# Designing a minibinder for a DUF2007 domain-containing protein

The target is a DUF2007 domain-containing protein from Methanomicrobiaceae.

Target sequence: MVIRVHEQKDLIEKVKLVFSNYTDLDIVMGELASLGFLRTGGNPDILALENTELELYIHINIDNNEKILNYEVLTFDDIKKSLE

Starting minibinder: SRLREILEALYRAKLRAAELIEALAAINADFARTFHQLKIVYRMFRKEVERIEKEGLEDDEEEVEKLEKLGDRLYEKFEELIEELEEALAEEQ

This is the structural model for those sequences.
């Protein structure tokens, strides 16, 4: 638990840096893939990704020109607790 | 066991939600976001049920009851999503 929490926090910070350093959606998606995130679901209009090993979920909101508006990063535990 | 009954109900609800999403011509991003998040919690719930069975913890009433509450709540959220999806599909008709 302790070591996994540290690894998870480190990855969240790397994700924040990706969105801080890059604005191009294709570049951001490539950087997230290099961090172990895989796009979820089969629907082509949904920009949600998971890193299952470190239990992180990302959702990216874009406009009609594929410009990034904002993003969210949640742990799986955050999502579970939101249902409780 | 009740945990297994909940797990089976959740699996059927997940399949039903997936079926409805596939049938929609236009899916709203909120439906997809909710479905993906509910699937994450479903996998966590399934792993916990399997752990309880593997470790023989079925008589640990506190842990079982906590997990049953999570499963019941998750089922409610799947049913809410299914209702919204069914309404959206009807509106496309």
């Amino acid at each position: 638990m302790v070591i996994r929490v540290h690894e998870q926090k480190d990855l969240i910070e790397k994700v924040k840096l990706v969105f801080s350093n890059y604005t191009d959606l294709d570049i951001v998606m490539g950087e997230l893939a290099s961090l172990g995130f895989l796009r979820t679901g089969g629907n082509p209009d949904i920009l949600a990704l998971e890193n299952t090993e470190l239990e992180l979920y990302i959702h990216i909101n874009i406009d009609n020109n594929e410009k990034i508006l904002n993003y969210e990063v949640l742990t799986f535990d955050d999502i579970k607790k939101s249902l409780e | 066991s009740r945990l297994r009954e909940i797990l089976e109900a959740l699996y059927r609800a997940k399949l039903r939600a997936a079926e409805l999403i596939e049938a929609l011509a236009a899916i709203n991003a909120d439906f997809a976001r909710t479905f993906h998040q509910l699937k994450i919690v479903y996998r966590m719930f399934r792993k916990e049920v399997e752990r309880i069975e593997k470790e023989g913890l079925e008589d640990d009433e506190e842990e079982v009851e906590k997990l049953e509450k999570l499963g019941d709540r998750l089922y409610e959220k799947f049913e809410e999503l299914i209702e919204e999806l069914e309404e959206a599909l009807a509106e496309e008709q």

None of these binders has been made or tested, so every structure and binding effect here is a computed prediction.

## Round 1: L74Y

The model tries L74Y, in the binder's third helix, and it appears to impair binding. Leucine only grazes the target's L83, while tyrosine packs against it. The binder gains contacts elsewhere too, but its L70 leaves the target's K80, so the larger ring may disturb the fit nearby. The starting sequence remains the working design, the best so far.

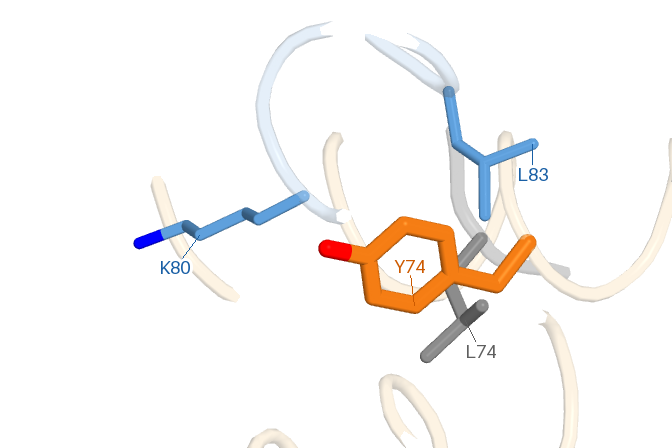
L74Y near the target's K80 and L83, with the old side chain gray, the new one orange and target residues blue. Here and below, any dashes link polar atoms that lie close in one sampled model; the text counts only contacts that most of the models share.

## Round 2: H36T+R43Y

In silico, H36T+R43Y, both in the second helix, should lower affinity. Threonine rests on the target's Y57, one of several residues the histidine brushed. Tyrosine gives up the arginine's salt bridge to the target's E50 and finds no stable partner. The binder's K47 picks up a salt bridge to the target's E55, but the pair is dropped.

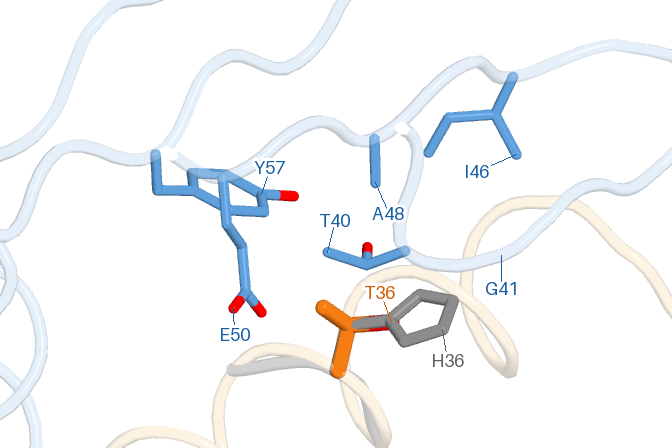
H36T beside the target's T40, G41, I46, A48 and Y57.

## Round 3: I40F

In the I40F variant, the predicted interaction is greatly weakened. This second-helix isoleucine sits against the target's E50, Y57 and F76. Phenylalanine also reaches the target's E55, L56 and I79, but the binder's V41 and M44 both lose the target's K80. The ring probably wedges the surfaces apart, and isoleucine stays.

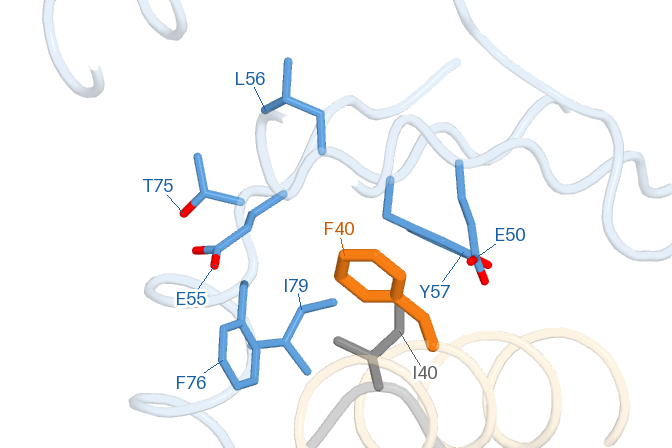
I40F among the target's E50, E55, L56, Y57, F76 and I79.

## Round 4: R43Y

With R43Y alone, the modeled bond with the target is much weaker than in the working design. The salt bridge to the target's E50 disappears, tyrosine makes no lasting contact, and the binder shifts. A positive charge here seems to anchor the helix, so arginine stays. This replacement could explain round 2's loss, which H36T may even have softened.

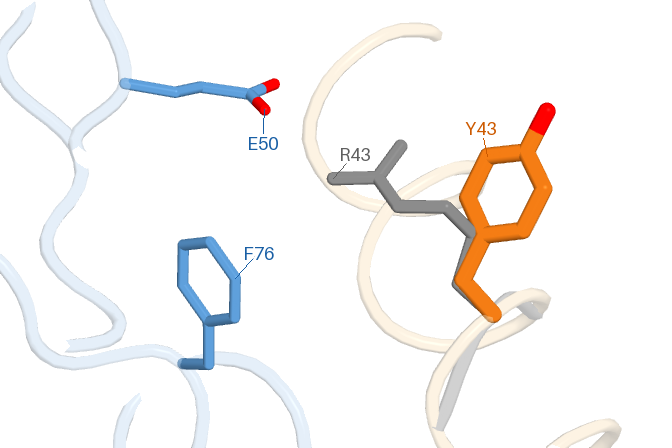
R43Y near the target's E50 and F76.

## Round 5: R33I

Relative to the working design, R33I seems to favor complex formation. Arginine, in the second helix, lies against the target's H59 and forms a salt bridge with its E72. Isoleucine gives up the bridge, keeps H59 and takes over contact with the target's I46 from the binder's A32. Covering this hydrophobic strand residue is plausibly worth more than the charge pair. R33I joins the working design.

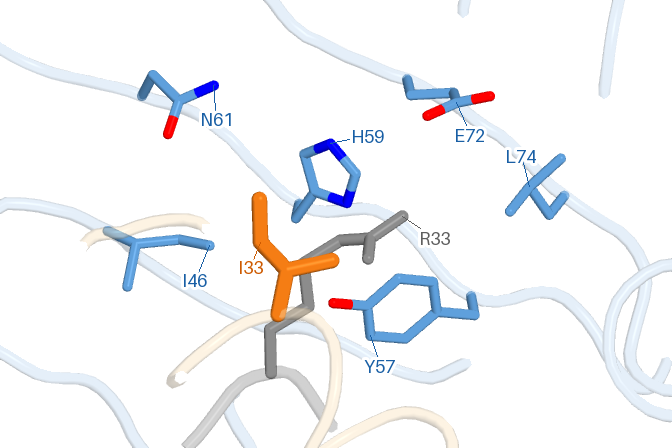
R33I with the target's I46, Y57, H59 and E72.

## Round 6: K77F

Modeling K77F suggests that it severely impairs binding. Lysine, in the third helix, packs against the target's L83, presumably through its carbon chain. Phenylalanine might seem a natural partner for leucine, but the variant has no reliable docked structure, leaving no contacts to explain the loss. Lysine stays.

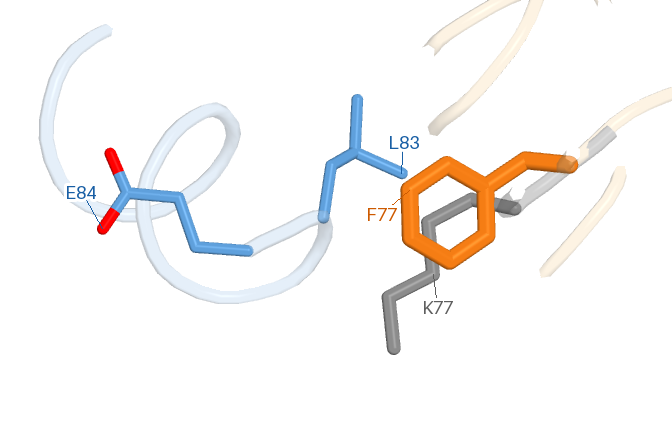
K77F near the target's L83 and E84.

## Round 7: R73Y

By computation, R73Y should lower affinity sharply. This third-helix arginine lies against the target's L83 and E84, where a long, flexible, positive side chain suits the acidic end of the chain. With tyrosine, the binder cannot be placed with confidence, so the cause is uncertain. The replacement is discarded.

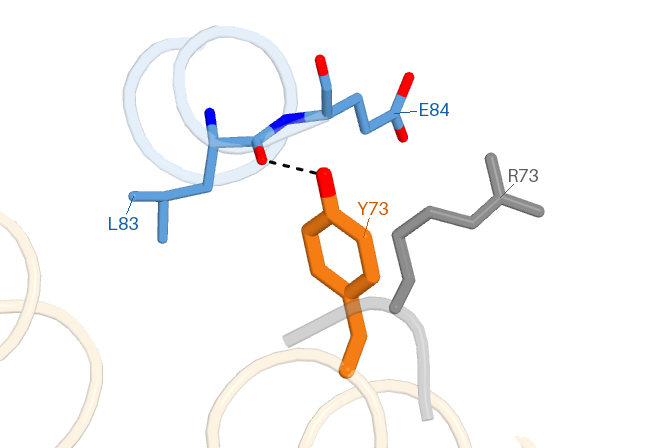
R73Y next to the target's L83 and E84.

## Round 8: A32M

In the A32M variant, the predicted interaction is strengthened. Both alanine and methionine at this second-helix position only skim the target's N43 and I46, so the contacts do not explain the gain. A longer nonpolar side chain may shelter the edge of the patch around I46. A32M is carried forward.

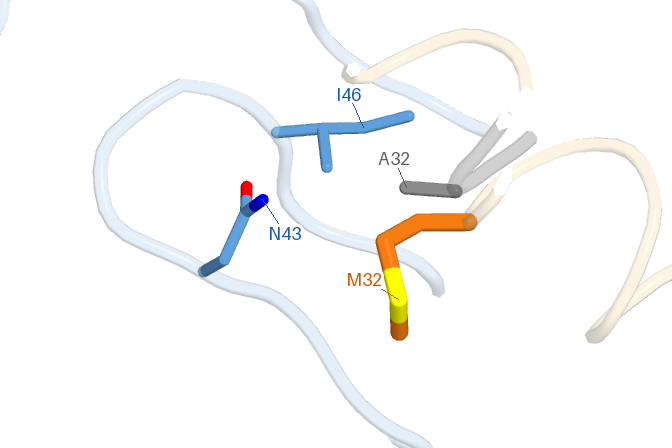
A32M beside the target's N43 and I46.

## Round 9: Q37K

With Q37K, the bond with the target is expected to be about as strong as in the working design. Glutamine and lysine both pack against the target's Y57 and I79, though the binder's A29 slips off the target's I46. The carbon stem they share may matter more than the tip at this second-helix position. Glutamine stays.

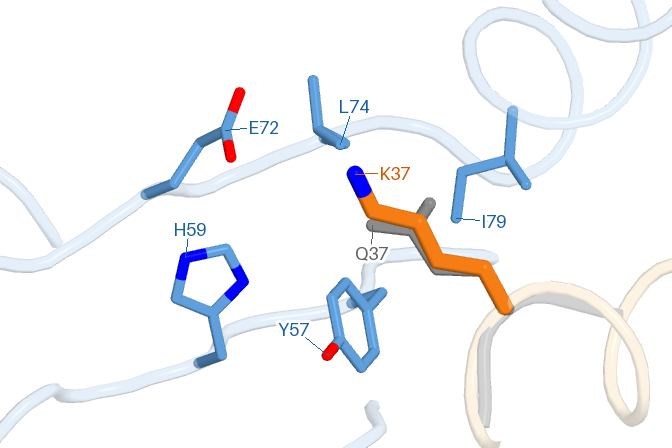
Q37K with the target's Y57, H59, L74 and I79.

## Round 10: E79Q

E79Q seems, in the model, to leave complex formation essentially unaffected. Neither glutamate nor glutamine at this third-helix position holds a contact with the target, which is probably why removing the charge matters so little. The working design is unchanged.

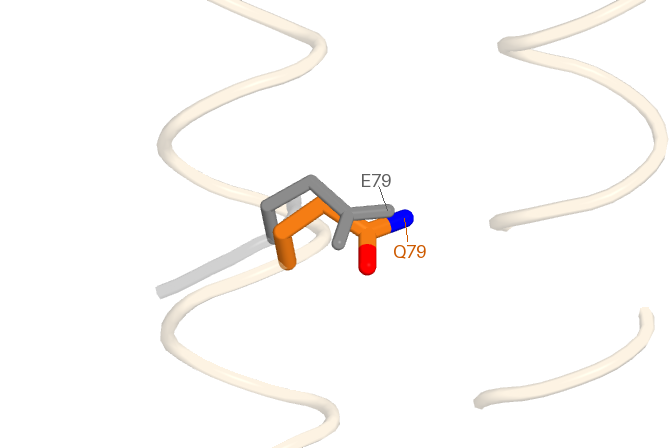
E79Q, with no target residue close enough to be drawn.

## Round 11: I33L+R43M

The modeled pair is I33L+R43M, and it appears to impair binding badly. Leucine keeps the target's H59 but trades its I46 for Y57. Uncharged methionine cannot form the salt bridge to the target's E50, and the binder's R73 also stops packing on the target's L83. Given round 4, the missing bridge is a likely culprit, though the effects cannot be separated. Neither replacement is kept.

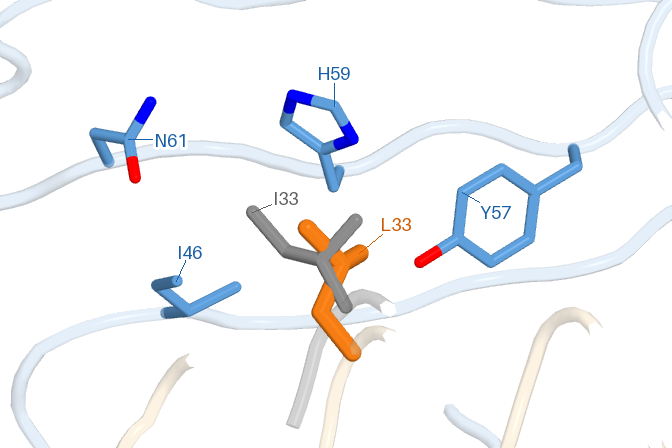
I33L near the target's I46, Y57, H59 and N61.

## Round 12: R73Y

In silico, R73Y, now on a design carrying M32, should greatly reduce affinity. Here arginine packs against the target's L83 and hydrogen-bonds to its backbone, plausibly capping the end of the target's helix. Tyrosine again yields no trustworthy complex, and arginine stays.

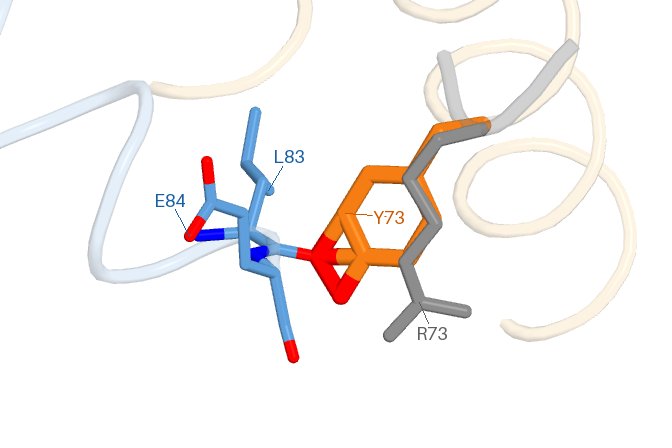
R73Y alongside the target's L83 and E84.

## Round 13: I33L+R73E

In the I33L+R73E variant, the computed interaction is much weakened. This time leucine keeps the target's I46 and H59 and adds Y57. Glutamate loses the backbone hydrogen bond, hardly reaching the target's L83 and E84, and the binder's K77 lets go of L83. Repulsion from the target's acidic end is a reasonable suspect, although I33L is never tested alone. Both are dropped.

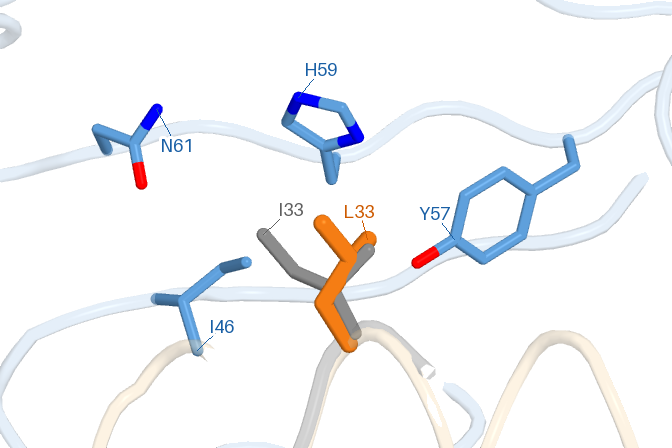
I33L beside the target's I46, Y57, H59 and N61.

## Round 14: I27V+K47R

With I27V+K47R, the predicted bond with the target is stronger than in the working design. In the loop before the second helix, isoleucine only brushes the target's N43, whereas valine comes with a backbone hydrogen bond to it. Within that helix, lysine has no steady partner, while the longer arginine forms a salt bridge with the target's E55. The binder's A29 loses the target's I46. Either new link could account for the gain, and both replacements are carried forward.

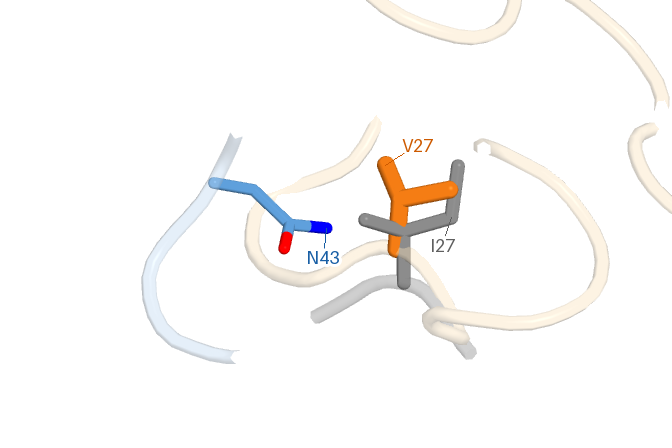
I27V next to the target's N43.

## Round 15: A29I+M32T

Relative to the working design, A29I+M32T seems to disfavor complex formation. Early in the second helix, isoleucine packs on the target's I46, which alanine only grazed. Threonine gives up the packing that methionine now has against I46 and hydrogen-bonds to the target's N43, while the binder's V27 loses its bond to N43. The same partners are served by different residues, perhaps with poorer geometry. The pair is set aside.

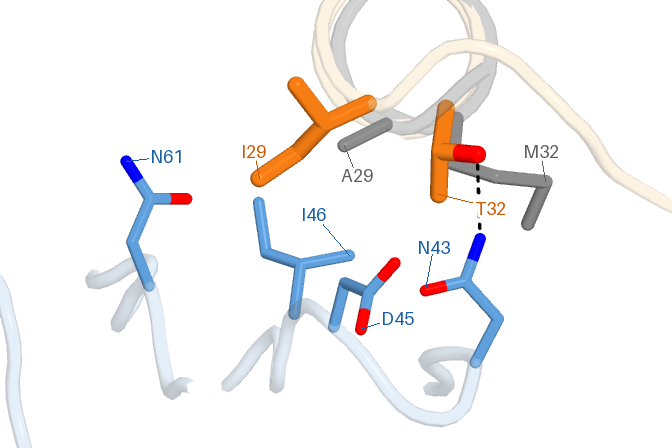
A29I+M32T with the target's N43, D45, I46 and N61.

## Round 16: I40L

The model next takes I40L, which appears to impair binding severely. Leucine retains the target's Y57 and F76 but loses its E50. The binder's A29 regains the target's I46, yet the binder's V27, V41 and R47 part from the target's N43, K80 and E55, respectively. Since phenylalanine also fares badly, isoleucine's particular shape probably sets how the whole helix sits. It stays.

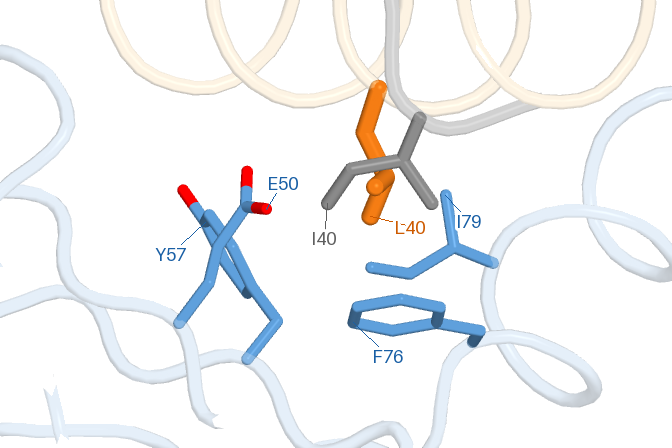
I40L among the target's E50, Y57, F76 and I79.

## Round 17: K77Y

By computation, K77Y should not appreciably alter affinity. Tyrosine packs on the target's L83 as lysine does, although the binder's R73 loses its packing there. A ring can apparently fit, so bulk alone cannot explain round 6. Tyrosine's polar tip or the intervening replacements might make the difference. Lysine is retained.

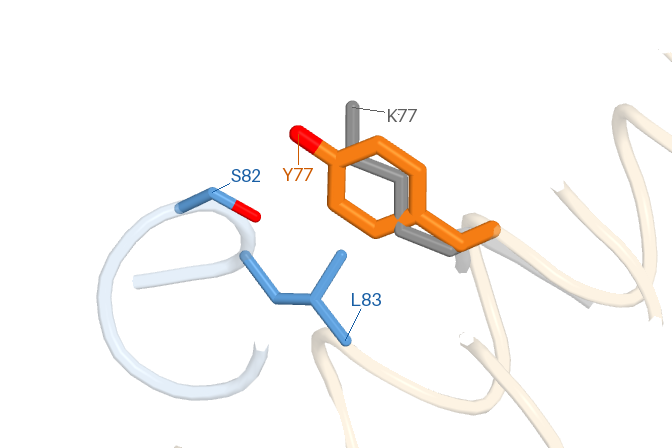
K77Y near the target's S82 and L83.

## Round 18: L74P

In the L74P variant, the predicted interaction is greatly weakened. Proline, like leucine, makes only glancing contact with the target's L83, and the binder's V41 loses the target's K80. Proline lacks the backbone hydrogen a helix needs, so it probably distorts the third helix. Leucine stays.

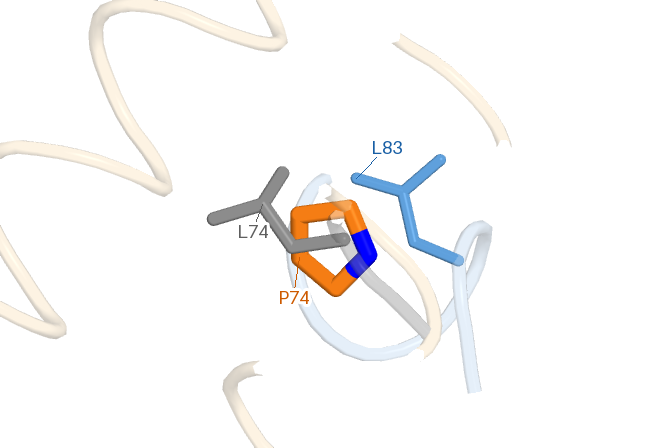
L74P beside the target's L83.

## The final design

The best design overall comes from round 14 and carries I27V+A32M+R33I+K47R. It is predicted to bind far better than the starting sequence, with a confidently modeled interface.

Final sequence: SRLREILEALYRAKLRAAELIEALAAVNADFMITFHQLKIVYRMFRREVERIEKEGLEDDEEEVEKLEKLGDRLYEKFEELIEELEEALAEEQ

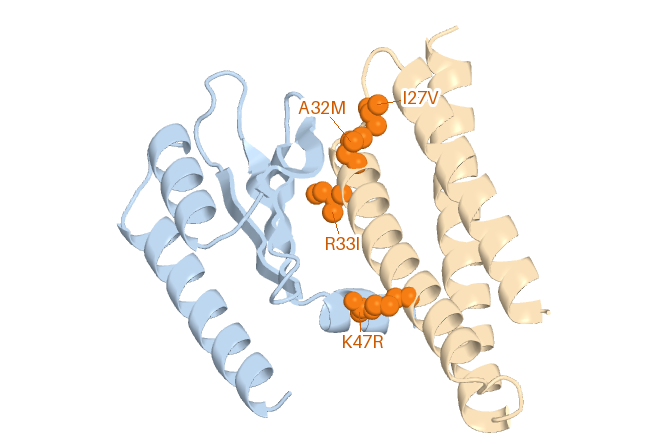
The final complex, with the target pale blue, the binder pale orange and the side chains that differ from the start as orange spheres.

## What this target wants from a binder

The predictions favor a helix with a closely fitted, largely nonpolar face. At its center, the binder's I40 meets the target's E50, Y57 and F76, and neither leucine nor phenylalanine substitutes for it. The binder's L38, V41 and M44 cover the target's helix from F76 to L83, while position 37 accepts glutamine or lysine against the target's Y57 and I79.

At one end of this face, the models prefer hydrophobic side chains, M32 and I33, over the target's I46, with the binder's V27 hydrogen-bonded through the backbone to the target's N43. At the other, they favor positive charge: R43 for the target's E50 and, on less direct evidence, R47 for its E55. In the third helix, they favor R73 against the backbone of the target's L83, with lysine or tyrosine at position 77.

The predictions argue against removing the charge at binder position 43, tyrosine or probably glutamate at 73, phenylalanine at 77, and tyrosine or proline at 74. Extra contact is no guarantee of better predicted binding, especially when neighboring residues lose their hold on the target.